Scientist: The target is a helix-hairpin-helix DNA-binding motif class 1 domain-containing protein from Oceanospirillales.

Target sequence: MKIWNTFVKAALLSIMLSAGSAFSADTPQTAVNINNASIEQLEKMNGIGASKAQAIIEYRLQHGNFAKVDDIVKVKGIGPTFLEKNRAWLSVE

Starting nanobody, numbered sequentially: QVQLQESGGGLVQAGGSLRLSCAVSGIISSLKYLYWYRQAPGKQRELVAIIKIGTPPLYADSAKGRFTISRDNTKNTVYLQMDNLKPEDTAVYYCNADYGSKLYWGQGTQVTVSS

All structures and binding effects here are predicted from modelled interfaces, not measured.

In the first round, does K102->V make the nanobody bind better?

Colleague: No, it is predicted to bind worse, so the starting sequence remains the working design. Neither side chain at this CDR3 position steadily touches the target. Framework A60 loses contact with target L61, but the link to the change is unclear.

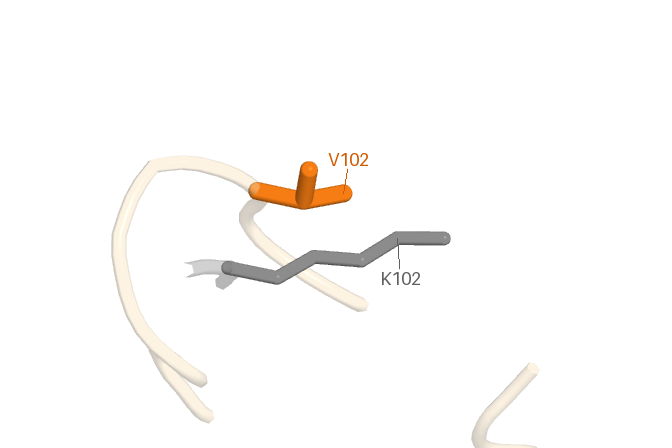
K102->V has no target residue near enough to draw; close-ups show old side chains gray, new ones orange and target residues blue. Each close-up shows one of several predicted models, with close polar atoms joined by dashes; the discussion ignores those that don't recur across predictions.

Scientist: Could S30->P + L58->M weaken the interaction?

Colleague: Unlikely; the pair is predicted to strengthen it, and both are kept. In CDR2, L58 touched only target L61, while the longer, flexible methionine also reaches Q54 and E58 on that helix. CDR1 position 30 makes no steady contact either way. Methionine's reach may explain the gain, though proline could contribute.

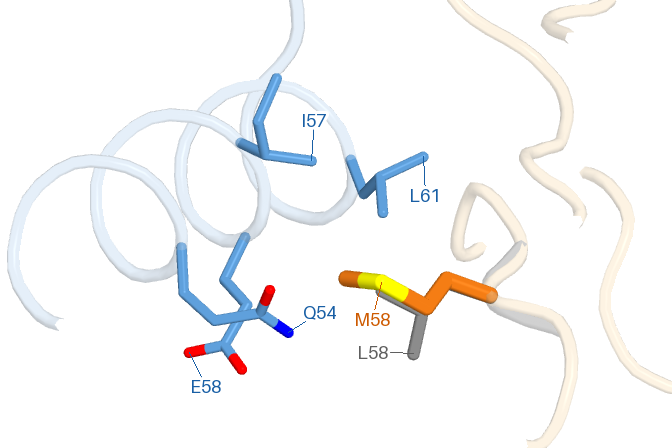
L58->M beside target Q54, I57, E58 and L61.

Scientist: Is the L103->N variant expected to keep, gain or lose binding?

Colleague: It is likely to gain, and becomes the working design. Both side chains at this CDR3 position rest against target Q41, and a small amide plausibly suits that polar patch better than leucine. Nearby, binder S101 now hydrogen-bonds to target K44 through its backbone instead of its side chain.

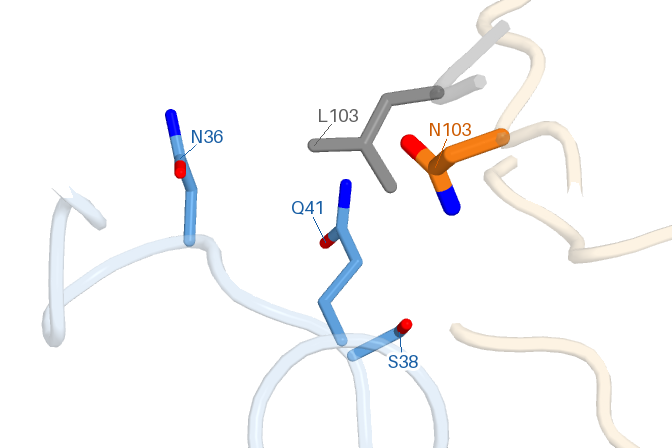
L103->N with target N36, S38 and Q41.

Scientist: Is Y35->Q + N103->R expected to increase affinity?

Colleague: No, a large decrease is expected, and neither is kept. CDR1's Y35 lay against target S38 and hydrogen-bonded to the backbone of I39; the shorter glutamine does neither. Arginine adds hydrogen bonds to target Q41 and the N36 backbone, but binder Y37 and W105 stop packing against N36. Either change could be responsible.

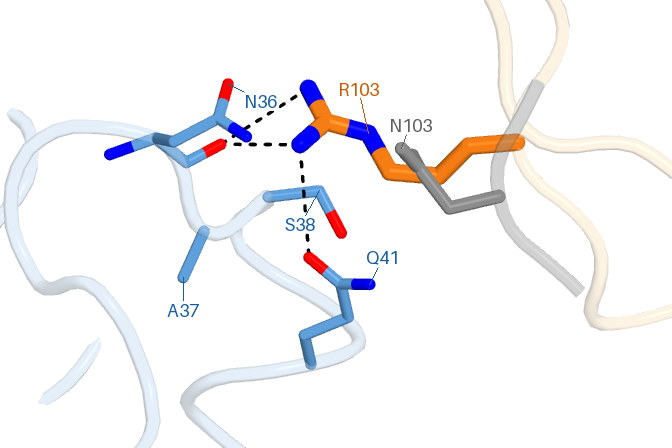
N103->R among target N36, A37, S38 and Q41.

Scientist: In which direction does P56->K + S101->A push binding?

Colleague: Nowhere much, by prediction, so the working design stands. CDR2 position 56 has no steady target contact before or after. In CDR3, alanine only grazes target K44 and the backbone hydrogen bond goes, suggesting that bond is dispensable.

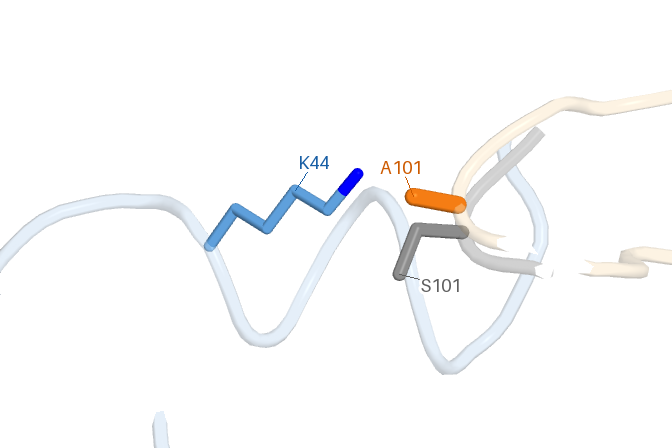
S101->A next to target K44.

Scientist: What is the expected outcome of Y59->L + D98->K?

Colleague: Probably much weaker binding, so both are dropped. Y59 in CDR2 only brushed target L61, whereas D98 in CDR3 hydrogen-bonded to target S38 and sat against E40. Lysine might seem a good partner for E40, but it cannot accept a hydrogen bond as aspartate can. The variant has no reliable modelled placement, so that explanation is tentative.

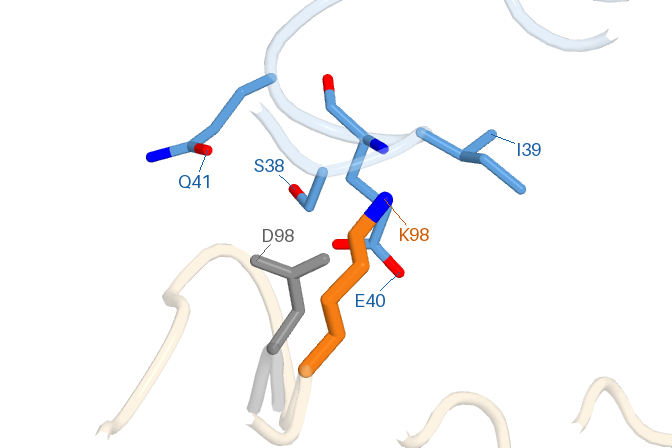
D98->K, overlaid on the earlier pose, with target S38, I39, E40 and Q41.

Scientist: Does I50->W make it bind better?

Colleague: No, predicted binding stays about the same, and I50 remains. This CDR2 isoleucine skimmed target I57 and L61; tryptophan presses against both, plus I39 and Q54. However, binder M58 loses target L61 and binder D61 loses target Q62, so the bulk may simply trade one contact for another.

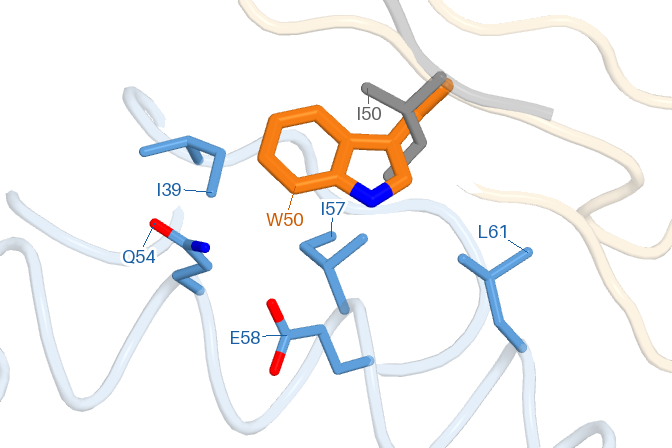
I50->W, with the old binder overlaid on the new pose, near target I39, Q54, I57, E58 and L61.

Scientist: Could P56->K + Y99->V weaken the interaction?

Colleague: Unlikely; it should strengthen it in the model, and both join the working design. Neither position steadily touches the target, but binder K32 gains a salt bridge with target E40, and binder D98 a hydrogen bond to E40's backbone. Perhaps the smaller residue at 99 lets CDR3 settle differently, though neither change is tested alone.

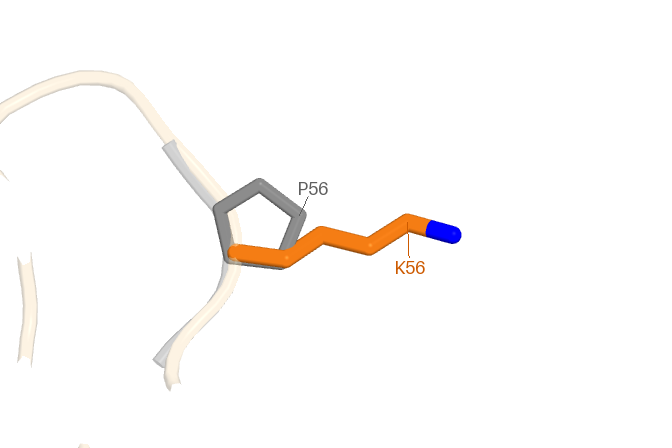
P56->K, with no target residue close enough to show.

Scientist: Should I50->E + D98->E keep, gain or lose binding?

Colleague: It is predicted to lose a great deal, with no dependable pose, and is set aside. I50 lay against target I57, a hydrophobic neighbor ill suited to a charge. D98 hydrogen-bonded to target S38 and the E40 backbone, and glutamate's extra carbon may spoil that fit.

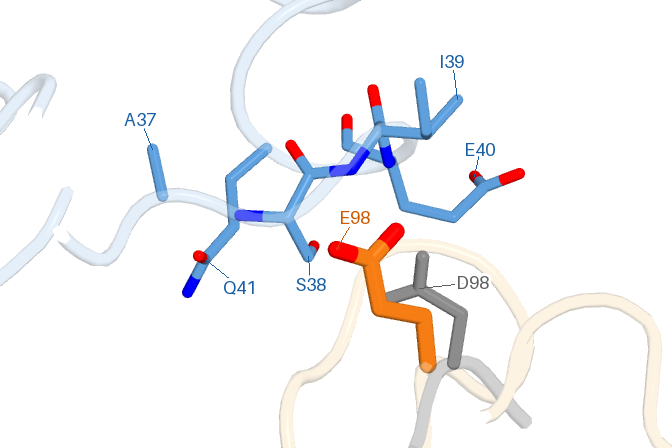
D98->E, superposed on the earlier pose, with target A37, S38, I39, E40 and Q41.

Scientist: Is Y33->Q + D98->E expected to increase affinity?

Colleague: No, a steep drop is expected, so the working design holds. The ring of Y33 in CDR1 covered target I39, which glutamine hardly reaches. E98 keeps the hydrogen bond to target S38 but loses the one to E40's backbone, and sits near E40's like charge. The whole pose shifts, and the two effects cannot be separated.

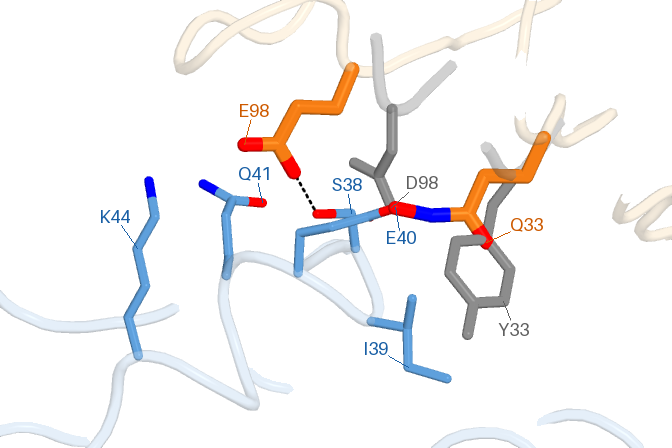
Y33->Q + D98->E with target S38, I39, E40, Q41 and K44.

Scientist: Which way does Y35->I + D98->S push binding?

Colleague: Sharply downward in the prediction, and neither carries forward. No convincing pose emerges. Both original residues gripped the target's S38 to E40 stretch; isoleucine lacks tyrosine's hydroxyl, and serine may be too short to make both of aspartate's hydrogen bonds.

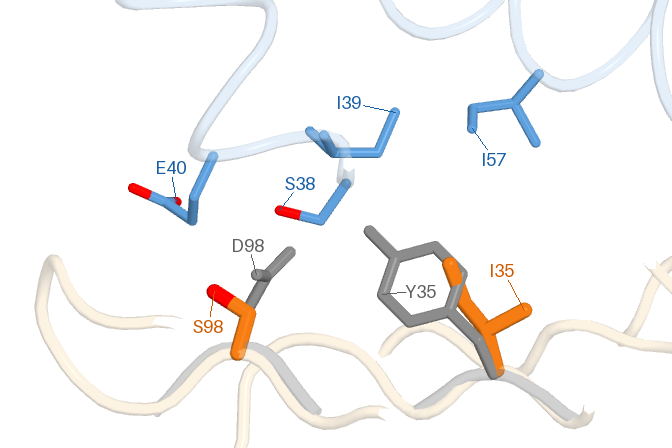
Y35->I + D98->S, placed on the earlier pose, with target S38, I39, E40 and I57.

Scientist: What is the expected outcome of K32->D + I50->M?

Colleague: Probably unchanged binding, so neither is adopted. Methionine meets target I57 just as isoleucine did. In CDR1, aspartate gives up K32's salt bridge with target E40, which suggests the bridge adds little, unless methionine compensates.

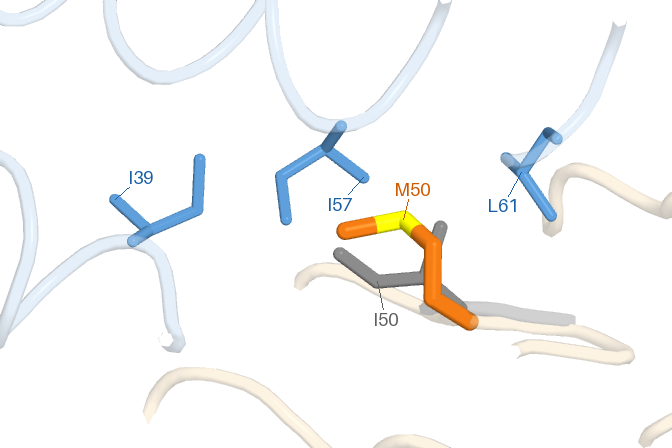
I50->M near target I39, I57 and L61.

Scientist: Does S101->L + N103->D improve binding?

Colleague: No, it is predicted to be far worse, with an uncertain pose, and both are discarded. In the working design, N103 now hydrogen-bonds to target S38 as well as touching Q41. Aspartate removes the amide's donor and adds negative charge near binder D98 and target E40, which may be unfavorable. Leucine could also disturb the loop where S101 bonded to target K44.

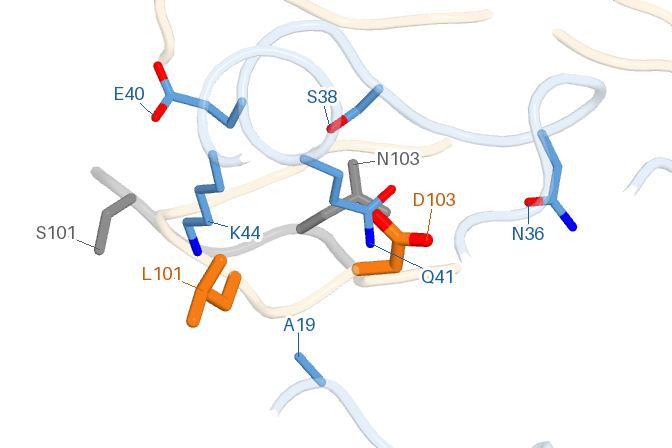
S101->L + N103->D, laid over the earlier pose, with target A19, N36, S38, E40, Q41 and K44.

Scientist: Could S101->R weaken the interaction?

Colleague: Unlikely; predicted binding stays similar, and S101 is retained. Arginine preserves the backbone hydrogen bond to target K44 and adds a salt bridge with E40. Binder K32 stops packing against E40, so the two positive residues may be competing for one partner.

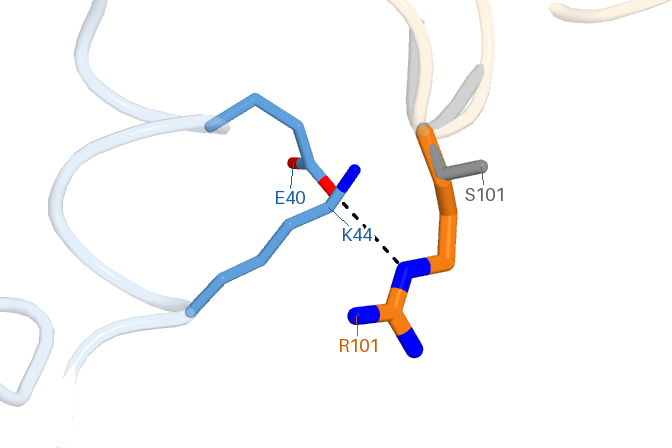
S101->R with target E40 and K44.

Scientist: Is Y35->N + M58->I likely to keep, gain or lose binding?

Colleague: A heavy loss is predicted, so neither stays. Asparagine is probably too short to replace Y35's bond to the target I39 backbone, and branched isoleucine may not span target E58 and L61 as methionine did. Without a trustworthy pose, both remain inferences.

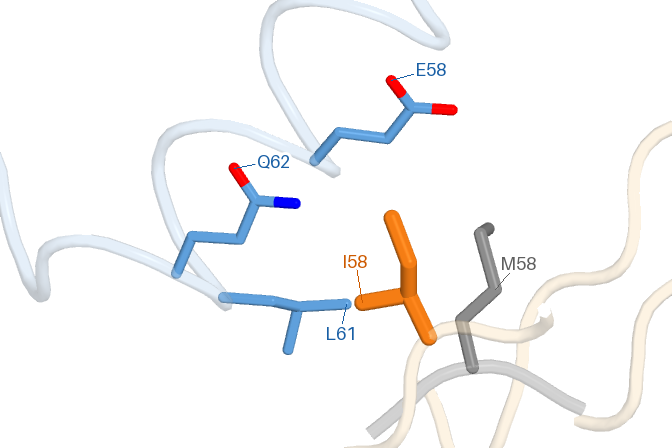
M58->I beside target E58, L61 and Q62.

Scientist: Is Y59->H + N103->Q expected to increase affinity?

Colleague: No, a decrease is expected, and the working design is unchanged. Histidine, like tyrosine, only brushes target L61. The longer glutamine hydrogen-bonds to the target N36 backbone instead of S38, while binder D98 and S101 lose their bonds to target E40 and K44. The extra length may displace CDR3, though histidine could share the blame.

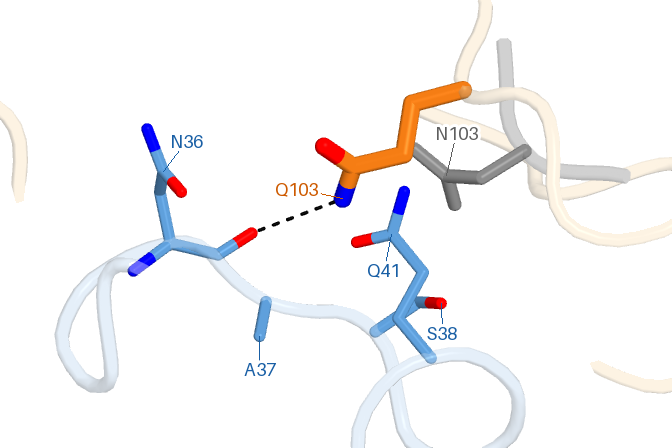
N103->Q with target N36, A37, S38 and Q41.

Scientist: Which design comes out best overall?

Colleague: The one carrying S30->P + P56->K + L58->M + Y99->V + L103->N. It has a confidently modelled interface and is predicted to bind far better than the start.

Final sequence: QVQLQESGGGLVQAGGSLRLSCAVSGIISPLKYLYWYRQAPGKQRELVAIIKIGTKPMYADSAKGRFTISRDNTKNTVYLQMDNLKPEDTAVYYCNADVGSKNYWGQGTQVTVSS

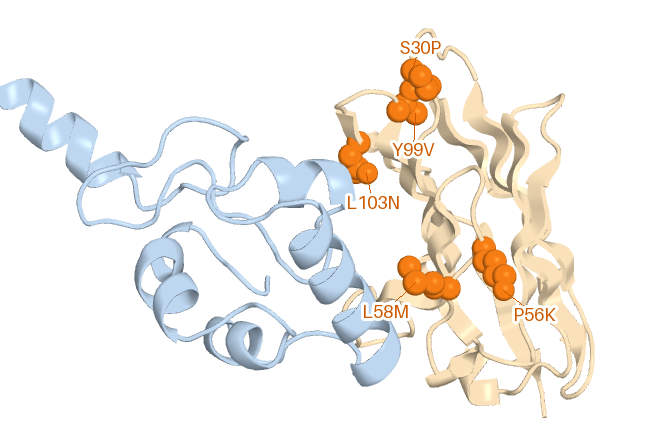
The final complex, with the target pale blue, the binder pale orange and side chains that differ from the start as orange spheres.

Scientist: What does this target want from a binder?

Colleague: The predictions favor closely fitted hydrogen bonding around target S38 to Q41: tyrosine at binder 35, aspartate at 98 and asparagine at 103, with Y33 covering target I39. Every variant replacing Y35 or D98 is predicted to bind far worse, although each includes a second change.

Target I57 and L61 favor hydrophobic partners, supplied by binder L47, I50, M58 and A60. Binder framework residues, never varied here, complete the interface: Y37 and W105 meet target N36, Y37 also bonds to target R60, and R45 to target N65.

Position 101 tolerates alanine or arginine, but neither a new salt bridge to target E40 nor extra bulk at 50 brings a predicted gain. The predictions argue against losing the CDR1 tyrosines, altering the length or charge of D98 or N103, and putting a charge at 50.